The target was a reverse transcriptase zinc-binding domain-containing protein from the Paniceae grasses, possibly a single domain of it.

Target sequence: MEDIGHIFVSCPRAREVWRRLGILPGMEICTYPWLVGRSLGLPSSTHMDVVLLILWHIWKARNAAIFDKHVMSSADVLRRTTQDMDSWRCRYKRYAEEWDVWRGYIAGCI

The site combined helical surfaces with their adjoining loops, and the binder was a 118-residue nanobody.

Starting sequence: EVQLLESGGGEVQPGGSLRLSCAASGFTFSNYNMLWYRQAPGKQREWVSTIQENGRPVYAESVKGRFTISRDNAKNTLYLQMSSLRAEDTAVYYCARGSKEWEYLDVWGQGTLVTVKP

Backbone model:
């Protein structure tokens, strides 16, 4: 059985993603997602959107493993995250510099 | 008590190089991500670079290719090697320790001034 804590925290797939980002999350990720990655000191204006996008790609990697029997690496998860960040950048025009800081950080962790 | 002490700042000509150091004490240095920030007069503090506990470096786009962050866990020391310095790099540089999510501790050094003179 897989619950939200396993999908996003304890599963080896998820743990490696967070390790690449320099984050050691616990169950707080499910309850307090705005706390995840605060220690990185990156721009707060886009922080929640970026964390949610990372969580989204962890979810998609879990689904690929379960339903398509395709295992995605933690690097693949982060690369797909940056690809979506590139596609969605126009939505963050007012915060484009902050968005780009997060994008650069995640790309550096691939 | 946790302490961070920066050194190595000074005046340099454009295109020059400097190496900043940050001596850490009062905590298990190897367990923490370490960061450099800078603050130019009248501006907000700007993230420069992070080195993760495992040694993985990450850089702001404005310094990528010119700055190198490193750590020596045996000496509890964080470094920033700066090269190809530009006038816009003039700032007070701060060493910082990444807090654990539930601790909310932001530990900062006193800063060291880097001036790039024309």
């Amino acid at each position: 059985m897989e619950d939200i804590g396993h999908i996003f925290v304890s599963c080896p797939r998820a743990r490696e993603v967070w390790r690449r980002l320099g984050i050691l999350p616990g169950m707080e990720i499910c309850t307090y997602p705005w706390l995840v990655g605060r220690s990185l000191g990156l721009p707060s204006s886009t922080h929640m959107d970026v964390v949610l996008l990372i969580l989204w790609h962890i979810w998609k990697a879990r689904n690929a493993a379960i339903f398509d029997k395709h295992v995605m690496s933690s690097a693949d998860v982060l690369r797909r995250t940056t690809q979506d960040m590139d596609s969605w950048r126009c939505r963050y025009k007012r915060y484009a510099e902050e968005w780009d800081v997060w994008r650069g950080y995640i790309a550096g962790c691939i | 008590e946790v302490q961070l002490l920066e050194s190595g700042g000074g005046e340099v000509q454009p295109g020059g190089s400097l190496r900043l150091s940050c001596a850490a004490s009062g905590f298990t240095f190897s367990n923490y991500n370490m960061l450099w920030y800078r603050q130019a007069p009248g501006k907000q503090r700007e993230w420069v670079s992070t080195i993760q506990e495992n040694g993985r470096p990450v850089y702001a786009e404005s310094v990528k290719g010119r700055f190198t962050i490193s750590r020596d866990n045996a000496k509890n020391t964080l470094y920033l090697q700066m090269s190809s310095l530009r006038a816009e790099d003039t700032a007070v540089y701060y060493c910082a320790r990444g807090s654990k999510e539930w601790e909310y501790l932001d530990v900062w050094g006193q800063g060291t001034l880097v001036t790039v003179k024309p």

Numbering is sequential along each chain. On the target, the site took in the stretches from Arg19 to Leu24, Leu35 to Ser44 and Val101 to Ile110. All structures and binding outcomes were computed, and none was checked by experiment. Each round made one mutation in the working design, the best binder up to that point, and was judged against it.

Round 1 tried Gln52Trp in CDR2, and the variant was predicted to associate far less readily. Gln52 had hydrogen bonded to target Tyr105 and the backbone of Arg20 and Leu21 while resting against Gly22. With tryptophan, the binder could not be placed reliably, perhaps because the bulky ring could not reproduce the amide's bonds. Gln52 stayed.

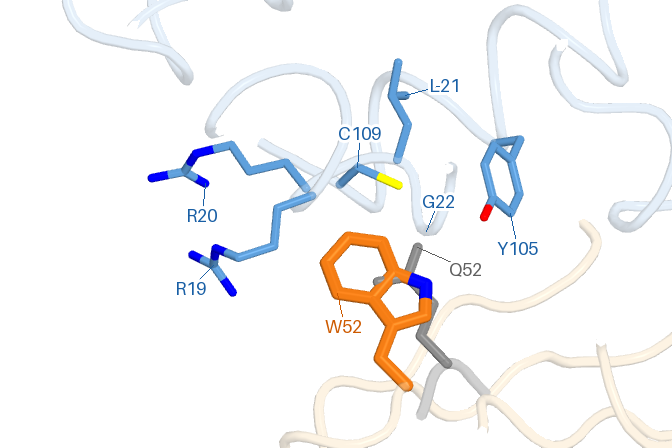
Gln52Trp, with the old side chain in gray, the new one in orange and target residues including Arg20, Leu21, Gly22 and Tyr105 in blue. These views use one predicted model apiece and draw its polar contacts as dashes; some don't hold up in repeat predictions, and the text doesn't count them.

In round 2, Ser99Gly in CDR3 made predicted binding stronger. Both residues used their backbone to hydrogen bond with target Ser39, so glycine may have let the loop settle more comfortably. Binder Thr50 and Val58 gained packing against target Tyr105 and Gly108, respectively, while binder Tyr37 lost its packing against Gly41. The mutation was kept.

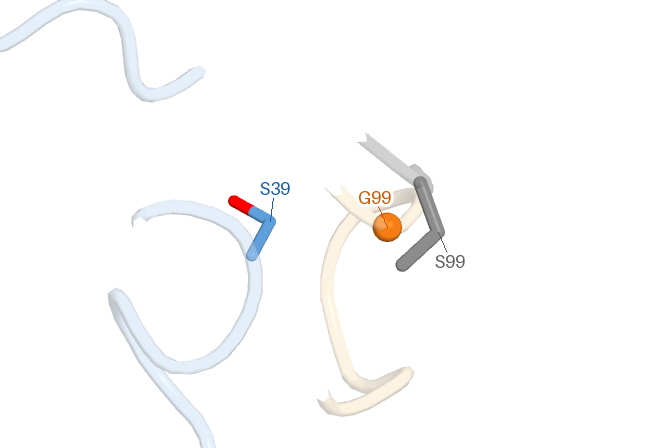
Ser99Gly beside target Ser39.

Round 3 introduced Glu101Phe in CDR3, and computed affinity increased. The glutamate had sat near target Glu28, another negative charge, whereas phenylalanine lay against target Leu24. Trading repulsion for hydrophobic contact plausibly outweighed the loss of a hydrogen bond from binder Arg56 to target Cys109. Phe101 joined the working design.

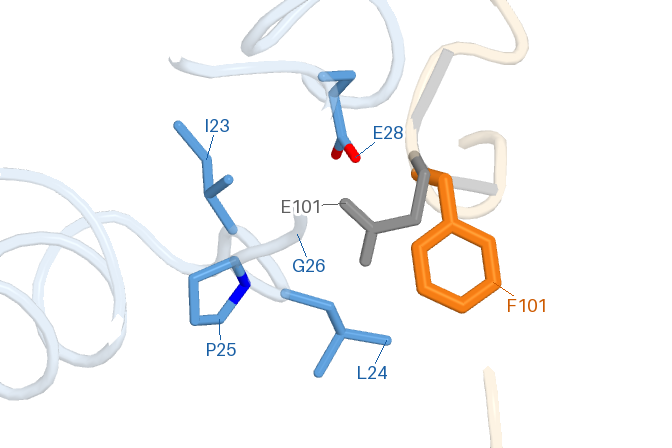
Glu101Phe with target Ile23, Leu24, Pro25, Gly26 and Glu28.

Given Leu35Asp in CDR1 in round 4, the binder was expected to bind far worse. Its leucine had only grazed target Leu40 and Gly41, yet the variant had no dependable binding mode. A carboxylate was probably costly in these nonpolar surroundings, and the mutation was dropped.

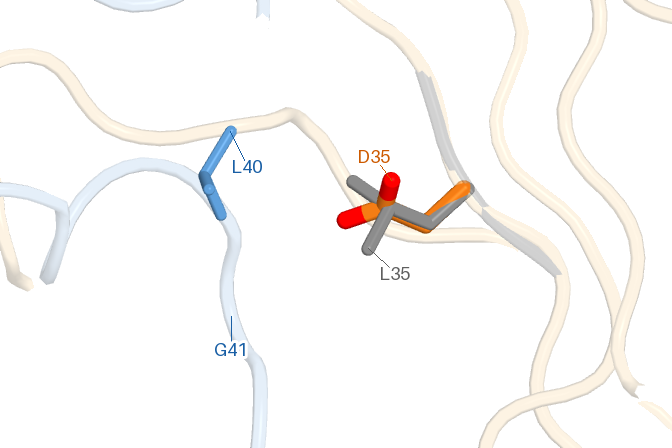
Leu35Asp laid onto the earlier design's pose, near target Leu40 and Gly41.

As a result of Gly99Ala in round 5, predicted affinity was lost. The backbone hydrogen bond with target Ser39 survived, and the binder even added contacts with target Tyr32, Leu35 and Cys109. The contacts therefore did not explain the decline. Gly99 stayed.

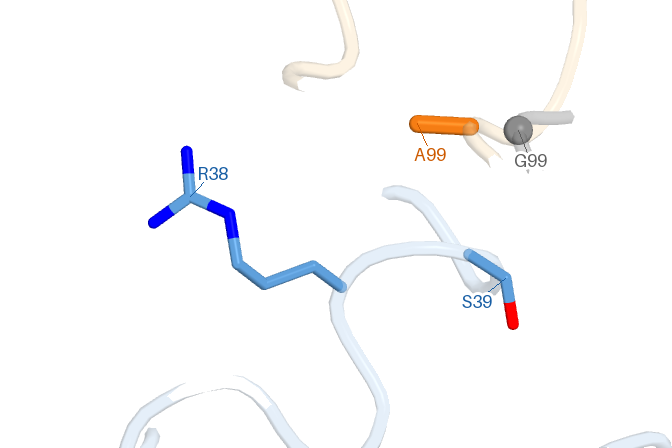
Gly99Ala beside target Arg38 and Ser39.

Round 6 tried Gly98Ser in CDR3, and the variant was predicted to associate about as readily as the working design. Either residue only brushed target Ser39. Binder Tyr104 gained hydrogen bonds to the backbone of target Gly41 and Leu42, and binder Arg56 no longer sat near Arg19, but Gly99 lost its bond with Ser39. These shifts may have cancelled out, and Gly98 was retained.

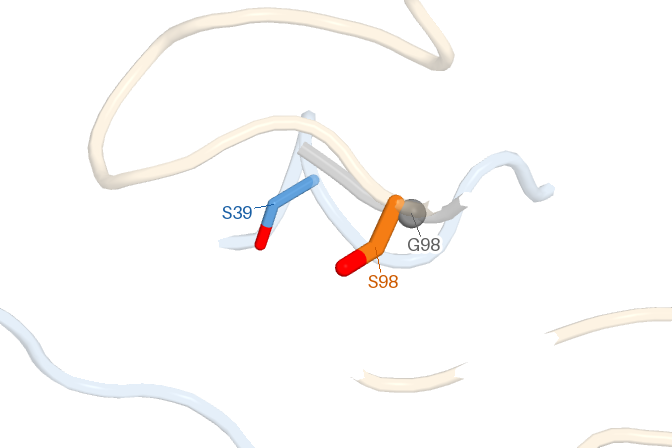
Gly98Ser beside target Ser39.

In round 7, Lys100Asp in CDR3 made modelled binding weaker. Neither residue had more than marginal contact with target Ser39, but binder Asn33 and Gly99 lost their hydrogen bonds to target Gly22 and Ser39. The charge reversal may have acted indirectly by shifting the loops. It was not kept.

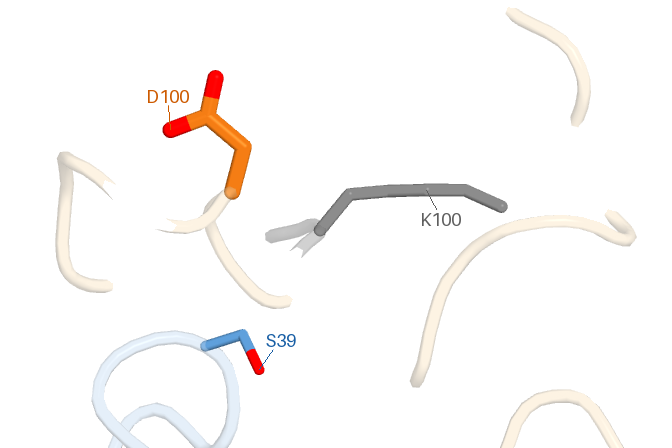
Lys100Asp near target Ser39.

Round 8 introduced Leu35Gly on the binder, and computed affinity decreased sharply. Leucine's light contact with target Leu40 and Gly41 gave way to an uncertain placement of the whole nanobody. Together with the aspartate result, this suggested that hydrophobic bulk here supported the binding surface. Leucine stayed.

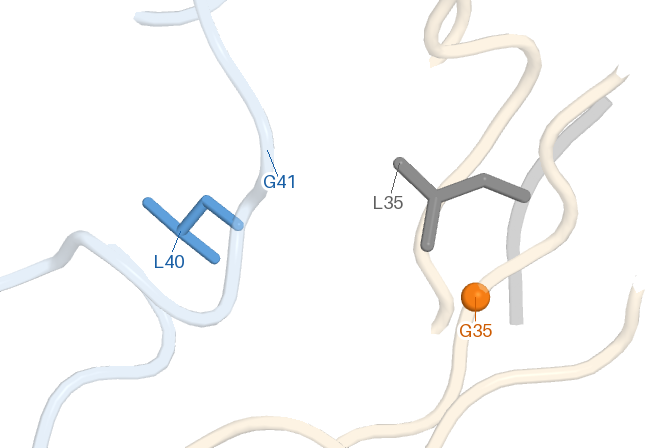
Leu35Gly near target Leu40 and Gly41.

Given Arg56His in CDR2 in round 9, the binder was expected to bind about the same. Arginine had been close to the positive target residues Arg19 and Arg20, while histidine hydrogen bonded to the backbone of target Gly108. The contacts did not show why this apparently helpful exchange brought no gain. Arg56 remained.

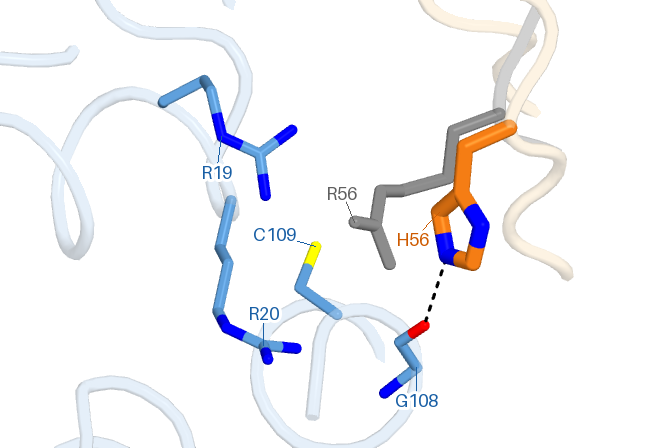
Arg56His among target Arg19, Arg20, Gly108 and Cys109.

With Leu105Pro in CDR3 in round 10, a great deal of predicted affinity was gained. Leucine had rested on target Gly41, whereas proline met both Ser39 and Gly41, and binder Arg56 regained its hydrogen bond to the Cys109 backbone. Proline restricts backbone motion and may have held CDR3 in a shape suited to this part of the target. It was carried forward.

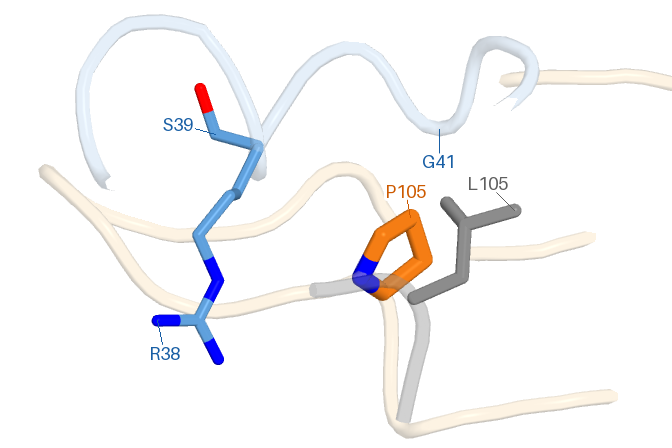
Leu105Pro with target Arg38, Ser39 and Gly41.

Round 11 tried Thr50Lys in CDR2, and the variant was predicted to associate much less readily. Threonine had sat against target Tyr105, and with lysine no convincing complex emerged. A long, charged side chain probably fitted poorly beside that ring. Thr50 stayed.

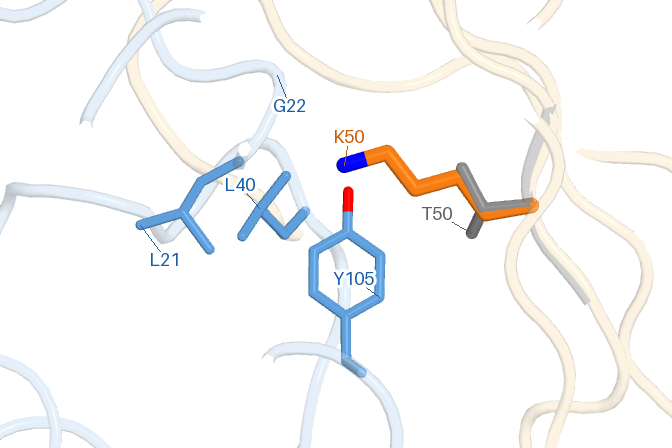
Thr50Lys laid onto the earlier design's pose, with target Leu21, Gly22, Leu40 and Tyr105.

In round 12, Gly99Lys made predicted binding far weaker. Glycine had paired its backbone with that of target Ser39, but the lysine variant could not be positioned with confidence. Serine and alanine had also fared worse than glycine, suggesting that the loop's shape or its close approach disfavored a side chain here. Glycine was retained.

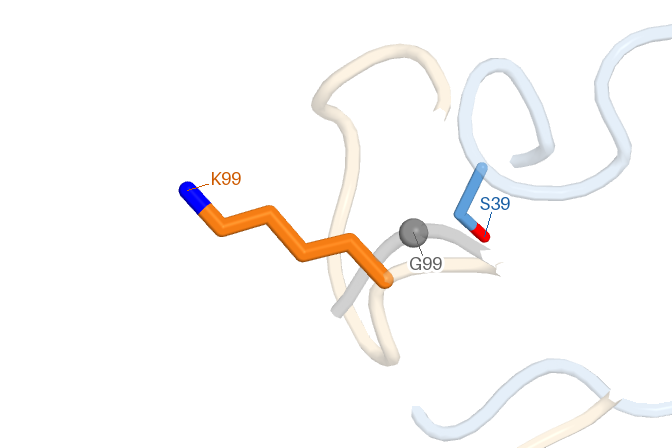
Gly99Lys beside target Ser39.

Round 13 introduced Asn33Gly in CDR1, and computed affinity fell steeply. Asparagine had hydrogen bonded to the backbone of target Gly22, and without it the binding mode was uncertain. Its amide likely served as an anchor that glycine could not replace. The mutation was dropped.

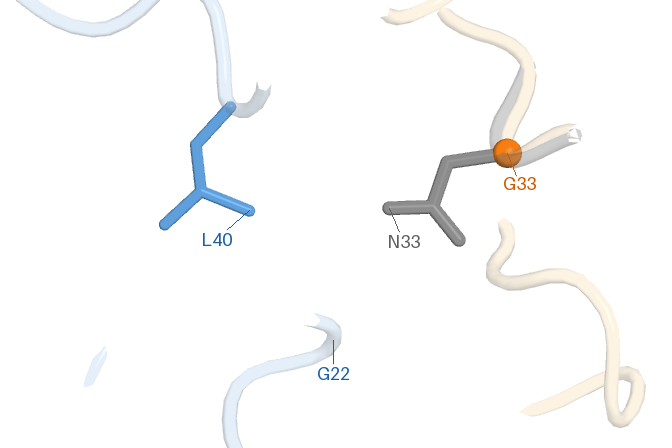
Asn33Gly laid onto the earlier design's pose, near target Gly22 and Leu40.

Given Tyr104Asp in CDR3 in round 14, the binder was expected to bind much worse. Tyrosine had packed against target Arg38, and aspartate formed a salt bridge with it instead. Pairing charges requires shedding bound water, and the bridge apparently did not make up for losing the broad aromatic surface. Tyr104 stayed.

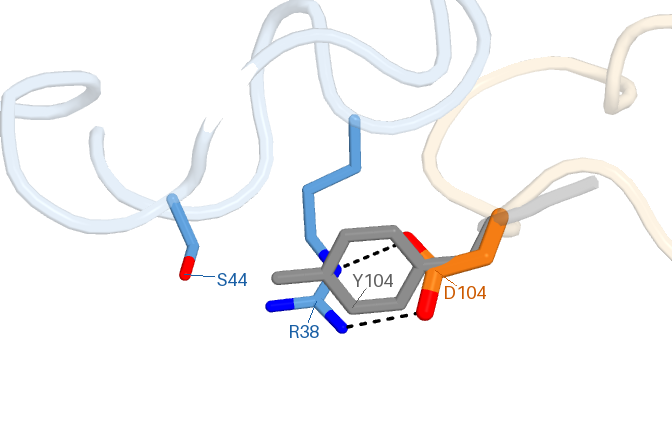
Tyr104Asp with target Arg38 and Ser44.

As a result of Glu103Ala in CDR3 in round 15, much predicted affinity was lost. Glu103 had shared a backbone hydrogen bond with target Ser39, and the variant had no reliable placement. Alanine has the same backbone groups, so that contact alone did not explain the result. The glutamate, which may have helped shape the loop, was retained.

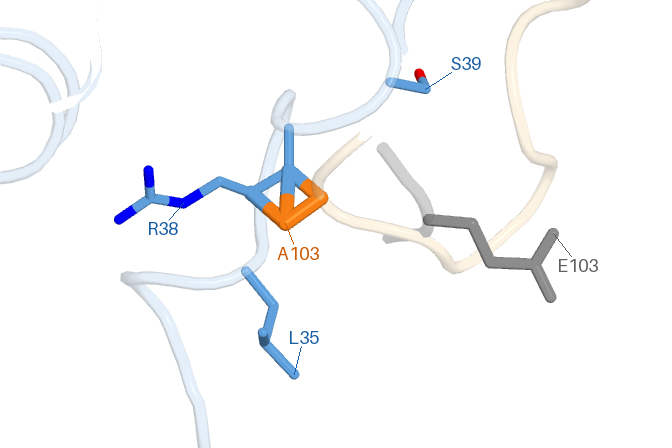
Glu103Ala with target Leu35, Arg38 and Ser39.

Round 16 tried Gly99Ala again, now alongside Pro105, and the variant was predicted to associate far less readily. This time alanine pressed against target Ser39 and the backbone hydrogen bond disappeared. A stiffer loop may have been less able to accommodate the methyl group. Gly99 stayed.

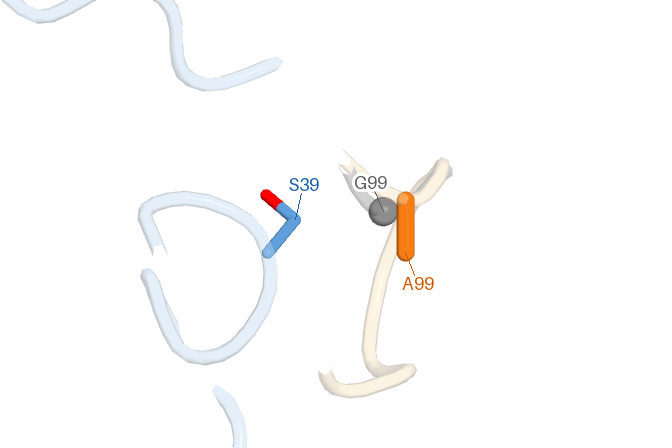
Gly99Ala beside target Ser39.

In round 17, Gln52Asn made modelled binding much weaker. Asparagine kept the amide but was one carbon shorter, and no trustworthy complex resulted. Since tryptophan had also fared badly, bonding to target Arg20, Leu21 and Tyr105 seemed to need both glutamine's chemistry and its reach. The mutation was set aside.

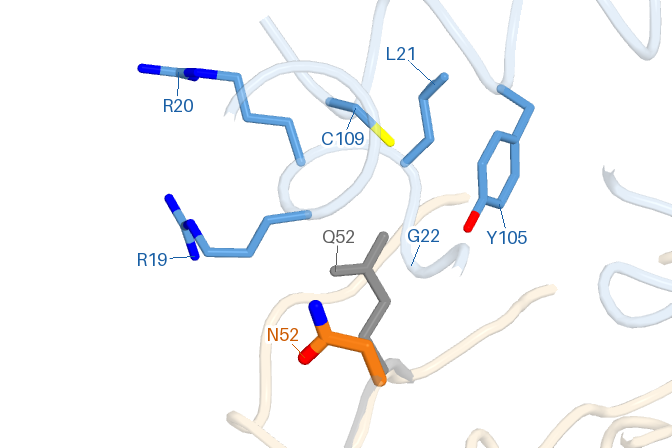
Gln52Asn laid onto the earlier design's pose, with target Arg20, Leu21, Gly22 and Tyr105.

Round 18 introduced Thr50Trp, and computed affinity decreased greatly. Where threonine had fitted against target Tyr105, tryptophan left the binder's position unresolved. Lysine and tryptophan differ in chemistry but are both large, which pointed to limited room. Thr50 remained.

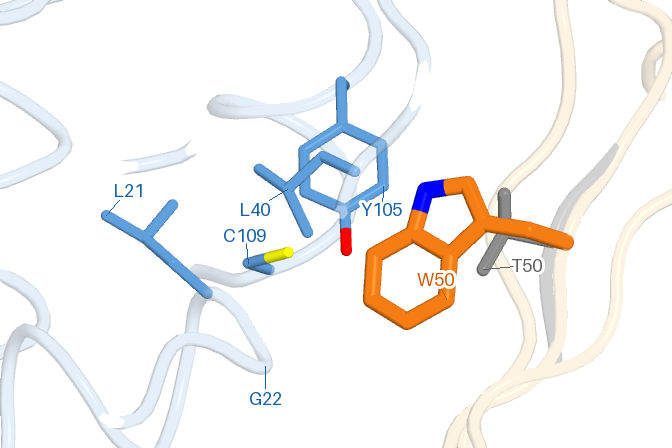
Thr50Trp laid onto the earlier design's pose, with target Leu21, Leu40, Tyr105 and Cys109.

The best design overall carried Ser99Gly, Glu101Phe and Leu105Pro. It was predicted to bind far better than the start, with a confidently modelled interface.

Final sequence: EVQLLESGGGEVQPGGSLRLSCAASGFTFSNYNMLWYRQAPGKQREWVSTIQENGRPVYAESVKGRFTISRDNAKNTLYLQMSSLRAEDTAVYYCARGGKFWEYPDVWGQGTLVTVKP

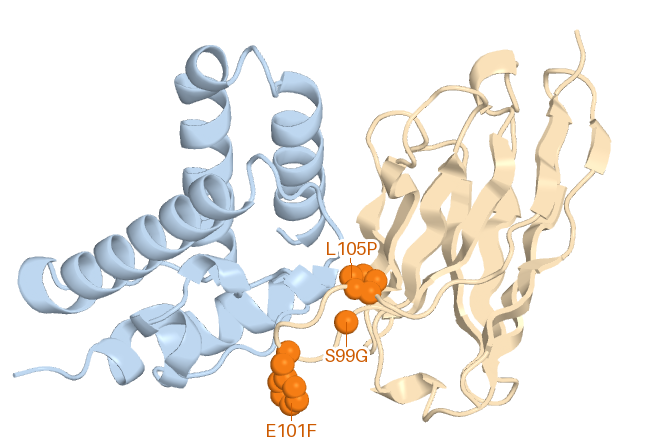
The whole final complex, with the target in pale blue, the binder in pale orange and the side chains that differ from the start as orange spheres.

The predictions favored a binder that hydrogen bonded to the target's backbone and surrounded those bonds with close packing. Amides at binder positions 33 and 52 engaged target Arg20 to Gly22, with glutamine's length preferred at 52, and binder Tyr37 bonded to Gly41. Binder Trp47, Val58 and a compact Thr50 gathered around target Tyr105, while a hydrophobic residue at binder position 35 appeared to provide support. In CDR3, the preferred residues were Gly99, Glu103 and Pro105 along target Ser39, with aromatic rings at 101 and 104 against target Leu24 and Arg38. Positions 56 and 98 each tolerated the one alternative tried. The predictions disfavored a side chain at 99, large residues at 50, glycine at 33 or 35, alanine at 103, and acidic residues at 35, 100, 101 or 104, even where a salt bridge could form.